User: An arginine juts from a helix beside an exposed strand on my target, bifunctional coenzyme PQQ synthesis protein C/D from Pseudonocardiaceae. What does this site want from a nanobody?

Target sequence: MAKPKLRTGVRLTYDRTRETHVLLFPEGVLVPNATAAAVLGLCDGEATVEEITASLGERYSGVRTQEVVALLEKLADRQVVRWT

Starting nanobody: EVQLVESGGGLVKPGGSLRLSCAASGRISSDYGMAWFRQAPGKEREFVSAIIGSTFTRYADSVKGRFTISRDNAKNSLYLQMNSLRAEDTAVYYCAASDFGIISIRADAYDYWGQGTLVTVSS

Here is the predicted structure of the unmutated complex.
């Protein structure tokens, strides 16, 4: 079972000046939308994709595992997330 | 489908200024990352500057203080104001965009690319 984790040097933080969450990594910056921010906040290497999807389903309607996987694959391709 | 078209390149003397424009056809969300890269003859393509929205910016060290990136989301356009130009700024400049709210010094973070516009800085 795949368990996503933020890669070393990646930090999710709140930018007070711009009043938004940002994810900082060595080669760049990601400004996530609300769904992506929620996914990234659960990427601790302990939760499976299925568990992350279930957790988001408690707060958002229409969340599908396929959409969460697609987002995580894009993040992995960009060296933000790794699979454990 | 997104297409990017750069303009504003040309011949300029050292110390001069140019303003590059990049028009996007098709929908690019104001939340997506856009960037400028450049490639000098015989060199690898290198990062120049990038922006998310209107306020999250990044610059290569070689251009900080001289170049300013901006975008006009209403016109779906990206700009690069280049001041205090030097011979080493001579290159083809490329506009790039991601379909994601990301900017990076790496070219592989971007999904769409323009054809480039030539900037020549020479006496």
């Amino acid at each position: 079972m795949a368990k996503p984790k933020l890669r070393t040097g990646v930090r999710l933080t709140y930018d007070r000046t711009r009043e938004t969450h940002v994810l900082l990594f060595p080669e760049g910056v990601l400004v996530p939308n609300a769904t992506a921010a929620a996914v990234l906040g659960l990427c601790d290497g302990e939760a499976t994709v299925e568990e992350i999807t279930a957790s988001l389903g408690e707060r958002y309607s229409g969340v599908r595992t396929q959409e969460v996987v697609a987002l995580l694959e894009k993040l992995a391709d960009r060296q933000v997330v790794r699979w454990t | 489908e997104v297409q990017l078209v750069e303009s504003g390149g040309g011949l300029v003397k050292p110390g001069g200024s140019l303003r590059l424009s990049c028009a996007a056809s098709g929908r690019i969300s104001s939340d997506y990352g856009m960037a400028w890269f450049r490639q000098a003859p015989g060199k690898e393509r290198e990062f120049v500057s990038a922006i998310i929205g209107s306020t999250f910016t990044r610059y290569a060290d070689s251009v900080k203080g001289r170049f300013t990136i901006s975008r006009d989301n209403a016109k779906n356009s990206l700009y690069l104001q280049m001041n205090s130009l030097r011979a080493e700024d001579t290159a083809v400049y490329y506009c790039a965009a991601s379909d994601f709210g990301i900017i990076s010094i790496r070219a592989d973070a971007y999904d769409y690319w323009g054809q480039g516009t030539l900037v020549t800085v020479s006496s």

Reply: All structures and binding outcomes here are computed, not measured. Numbering runs sequentially along each chain, without an antibody scheme.

User: In the binder's CDR3 loop, Gly101 pairs backbones with target Val31, and Ile102 rests against target Phe25, Leu30 and Arg78. Does G101Q with I102R gain or lose affinity?

Reply: It loses much of its predicted affinity, and no reliable pose emerges. Arginine may suit that largely oily patch poorly, especially beside another arginine, but either swap could be responsible.

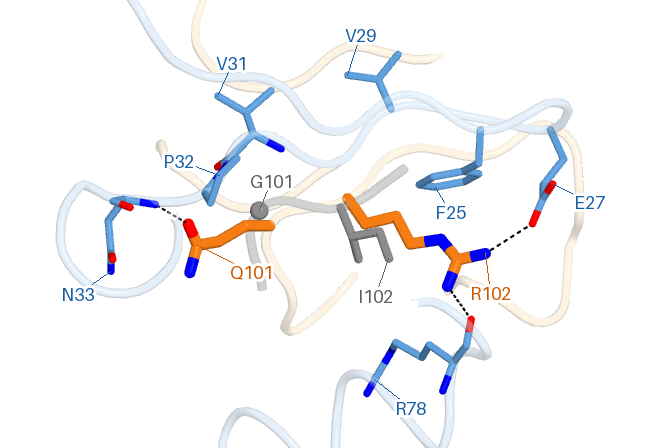
I102R and G101Q near target Phe25, Val31 and Arg78, with old side chains gray, new ones orange and target residues blue. Dashes in these pictures mark polar contacts in a single prediction; the text follows the consensus of the predictions, so the two can differ.

User: Binder Thr55 makes a backbone hydrogen bond with target Arg18, Phe56 lies against target Arg18, Thr20, Val22 and Val31, and Ile105 touches and pairs backbones with target Glu27. Which way does binding move with T55D, F56E and I105K?

Reply: Sharply downward, in the prediction, with no dependable placement. Putting charges in place of two hydrophobic contacts is a plausible cause.

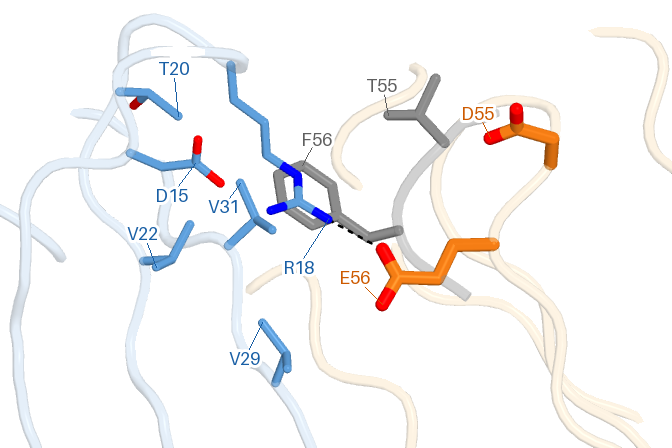
F56E and T55D near target Arg18, Thr20, Val22 and Val31.

User: Binder Ser104 hydrogen-bonds to target Glu27, Arg106 forms a salt bridge with that glutamate, and Ala109 grazes target Arg78. Would S104Y, R106N and A109D compromise the hold?

Reply: Yes, the modelled hold suffers badly, and the pose is uncertain. Losing the bridge or crowding the loop might explain it.

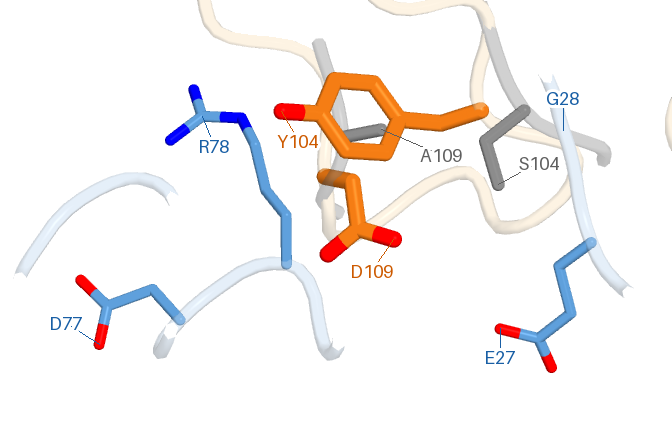
S104Y and A109D, overlaid on the earlier pose, near target Glu27 and Arg78.

User: Binder Ile52 touches target Val31. Could I52L weaken the interaction, alongside F56Y and I105Y at the contacts already described?

Reply: Yes, it is expected to weaken greatly. No trustworthy pose remains to show why these mild-looking swaps cost so much.

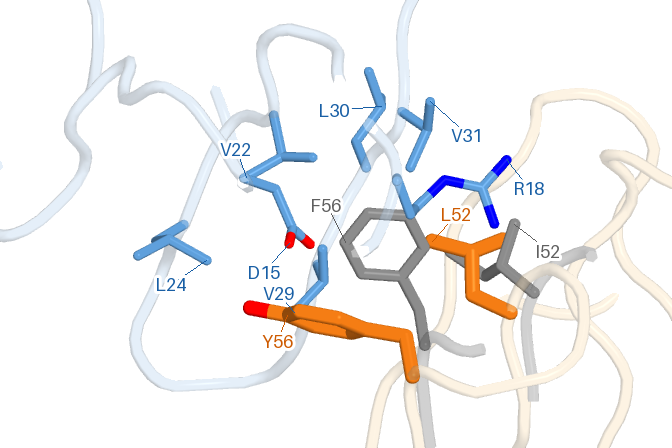
F56Y and I52L near target Arg18, Val22 and Val31.

User: Binder Ser29 has no steady contact, while Thr55 and Gly101 make their backbone bonds. Do S29F, T55E and G101P raise or lower affinity?

Reply: They raise predicted affinity, making this the best design so far. Both bonds persist, Glu55 adds packing against target Arg18, and Pro101 against target Val31. Binder Phe29 finds no lasting partner. Proline may also stiffen the loop, though no swap can take sole credit.

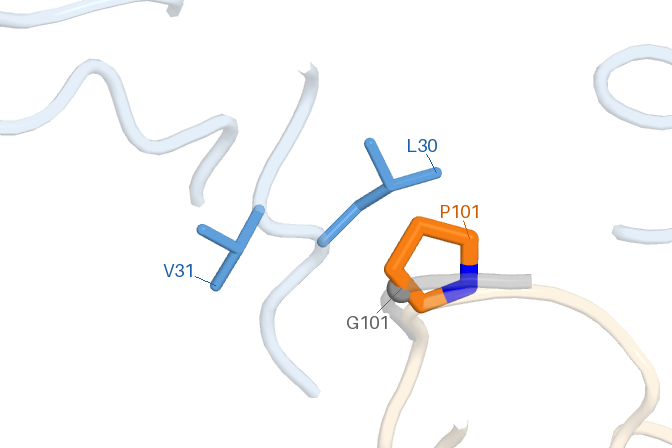
G101P beside target Leu30 and Val31.

User: Binder Phe100 now contacts target Leu30 and the helix residues Leu71, Lys74, Leu75 and Arg78. Where does F100L take binding?

Reply: Upward, by prediction, so it is carried forward. Leu100 packs against only target Lys74 and Arg78. Binder Ile103 gains contact with target Val29, while binder Ser104 loses its hydrogen bond. A smaller hydrophobic side chain may let the loop settle better along the strand.

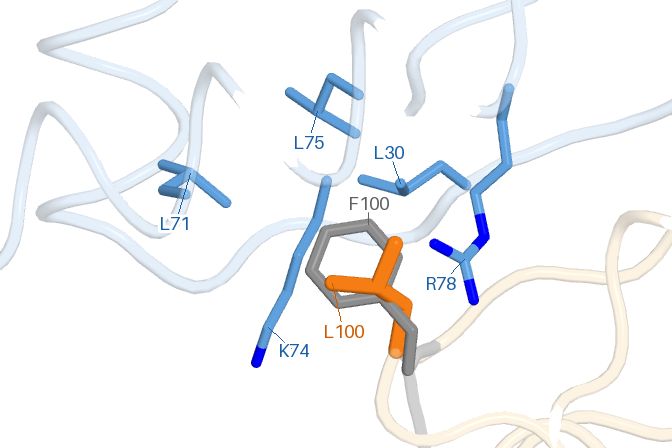
F100L among target Leu30, Leu71, Lys74, Leu75 and Arg78.

User: Binder Ser104 now just brushes target Phe25, Glu27 and Gly28. Would S104G loosen the hold, together with F56Y at the strand patch and L100H at the helix?

Reply: Yes, the computed hold is far looser, with no convincing pose. Added polarity at two packing positions could contribute, as could glycine's flexibility.

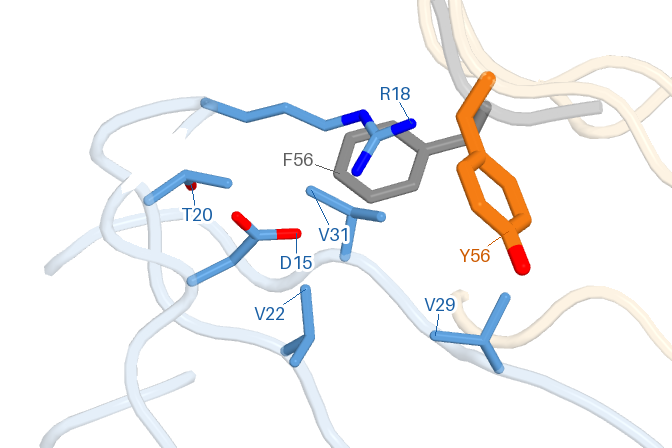
F56Y, overlaid on the earlier pose, near target Arg18, Thr20 and Val22.

User: With binder Ile52 on target Val31 and binder Leu100 on the helix, could I52L and L100Y weaken the interaction?

Reply: Yes, a large weakening is predicted. Tyr100 reaches target Leu30, Leu71, Lys74 and Leu75, and Leu52 adds target Val29. However, binder Phe56 and Ile103 lose packing against target Thr20 and Val29 respectively, and binder Ala109 loses a backbone bond to target Arg78. The ring may displace its neighbours, though I52L could share the blame.

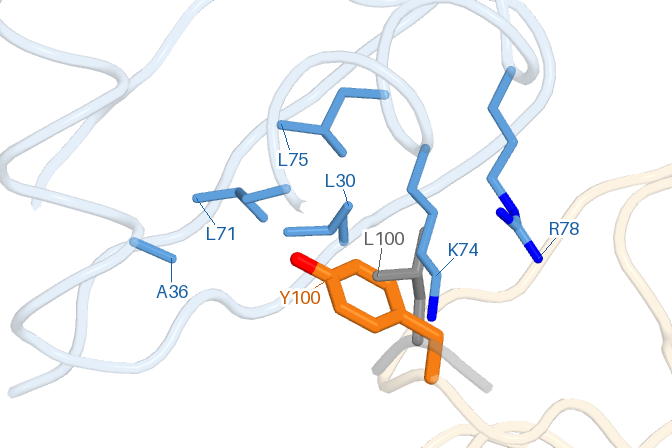
L100Y among target Leu30, Leu71, Lys74 and Leu75.

User: Binder Pro101 sits on target Val31, and Asp111 forms a salt bridge with target Arg78. Is affinity gained or lost with P101L and D111T?

Reply: Lost, according to the prediction. Leu101 keeps proline's contacts, but Thr111 hardly reaches target Arg78, and binder Leu100 slips off it. The missing bridge or a looser loop could be responsible.

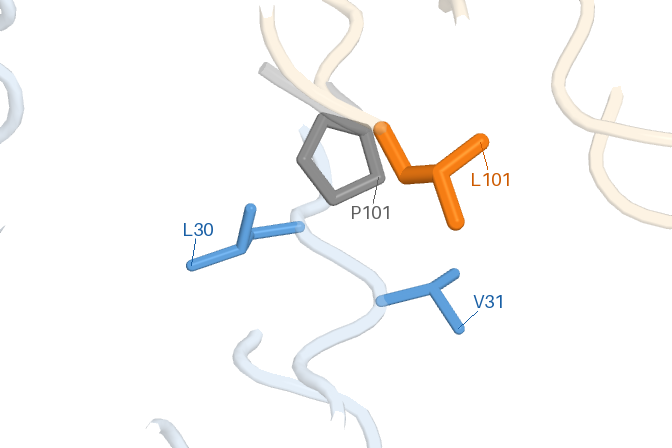
P101L beside target Leu30 and Val31.

User: Binder Ile103 meets target Val29 through both backbone pairing and packing. Which direction does binding move with I103F?

Reply: Steeply downward in the model. Phe103 keeps both contacts, but target Arg78 loses its salt bridge with binder Asp99 and its packing with binder Ile102. The larger ring probably shifts the loop.

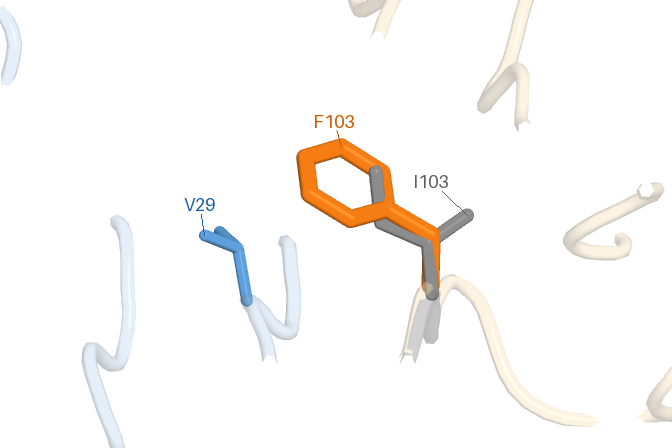
I103F beside target Val29.

User: Would I102V compromise the hold, given that binder Ile102 touches target Phe25, Leu30 and Arg78?

Reply: Yes, severely, the prediction says. Valine keeps the first two contacts but misses the arginine, while binder Ser104 and Arg106 regain bonds to target Glu27. Isoleucine's extra carbon may be needed to fill this space.

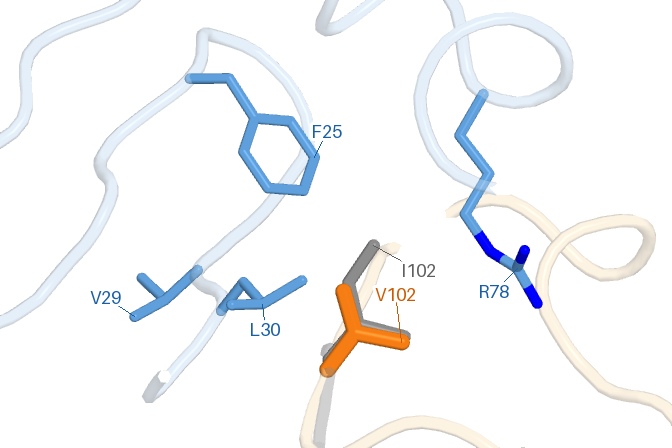
I102V near target Phe25, Leu30 and Arg78.

User: Binder Ser98 and Ala109 hydrogen-bond to target Arg78, and Ser104 skims target Phe25. Could S98D, S104T and A109S weaken the interaction?

Reply: Yes, it is computed to be far weaker. Asp98 bridges to target Lys74 and Arg78, Thr104 presses on target Phe25, and Ser109 keeps the backbone bond. Binder Asp99 loses its bridge to target Arg78, so the adjacent acids may compete, but the contacts hardly explain so large a drop.

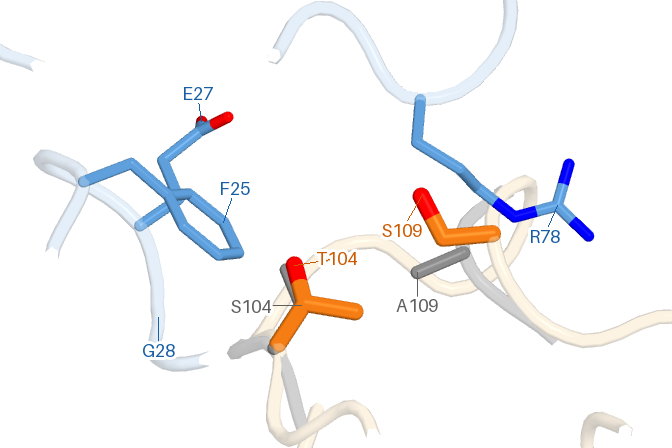
S104T and A109S near target Phe25, Glu27 and Arg78.

User: Binder Arg58 lightly touches target Glu27 and Gly28, and Ile103 lies on target Val29. Does the R58D, I103L variant gain or lose affinity?

Reply: It loses predicted affinity. Asp58 has no stable contact, while Leu103 preserves isoleucine's. An acid near target Glu27 may be unfavorable, or leucine may support the extended backbone less well.

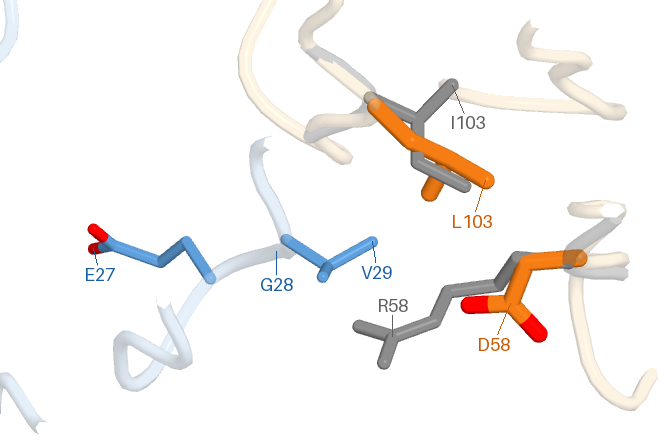
I103L and R58D near target Glu27, Gly28 and Val29.

User: Binder Ile105 still leans on target Glu27 and pairs with its backbone. Where does binding go with I105K alone?

Reply: Far downward, as modelled. The backbone bond survives, but the packing disappears and no salt bridge replaces it. Nonpolar contact seems more useful here than an opposite charge.

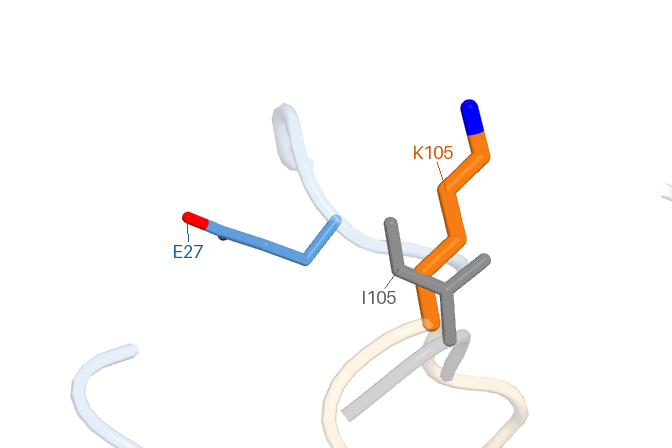
I105K beside target Glu27.

User: In the binder's CDR2, Gly53 and Thr57 make no consistent target contact. Would G53T and T57I compromise the hold?

Reply: Unlikely; the predicted hold tightens, and this becomes the best design so far. Neither new residue steadily touches the target, so contacts do not explain the gain. They might stabilize the loop carrying binder Phe56.

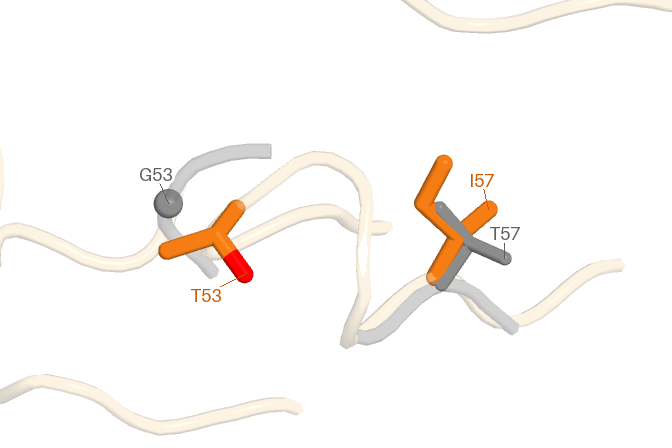
G53T and T57I, with no target residue close enough to draw.

User: Binder Leu100 now rests against target Leu30, Lys74 and Arg78. Could L100D weaken the interaction?

Reply: Yes, it is expected to be much weaker. Asp100 forms salt bridges with target Lys74 and Arg78, but leaves target Leu30, and binder Asp99 loses its bridge to the lysine. The new bridges probably cannot repay the lost packing and the cost of stripping water from a charge.

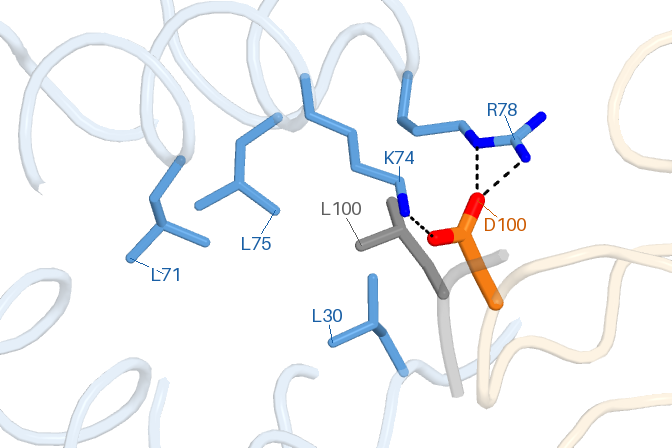
L100D among target Leu30, Lys74 and Arg78.

User: Which design is best overall?

Reply: The one carrying S29F, G53T, T55E, T57I, F100L and G101P. Its predicted binding is far better than the start's, and its interface is modelled with confidence.

Final nanobody: EVQLVESGGGLVKPGGSLRLSCAASGRIFSDYGMAWFRQAPGKEREFVSAIITSEFIRYADSVKGRFTISRDNAKNSLYLQMNSLRAEDTAVYYCAASDLPIISIRADAYDYWGQGTLVTVSS

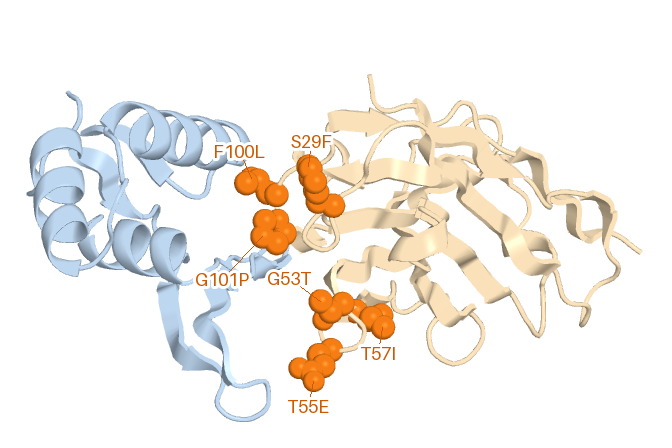
The final complex, target pale blue and binder pale orange, with side chains changed from the start as orange spheres.

User: So what does this target want?

Reply: The predictions favor a CDR3 that pairs backbones along the exposed strand, with binder Pro101, Ile103 and Ile105 meeting target Val31, Val29 and Glu27. Single swaps support aliphatic side chains of the proper size: leucine over phenylalanine or aspartate at binder position 100, and isoleucine over valine at 102, phenylalanine at 103 and lysine at 105.

Around that core, binder Asp99 bridges to target Lys74 and Arg78, and binder Ser98, Ala109 and Asp111 also engage that arginine. In CDR2, hydrophobic Ile52 and Phe56 cover target Val31 while Glu55 lies against target Arg18, though these preferences rest on combined swaps. The predictions favor keeping this arrangement and avoiding extra bulk or charge at the packing positions, even where an opposite charge lies nearby.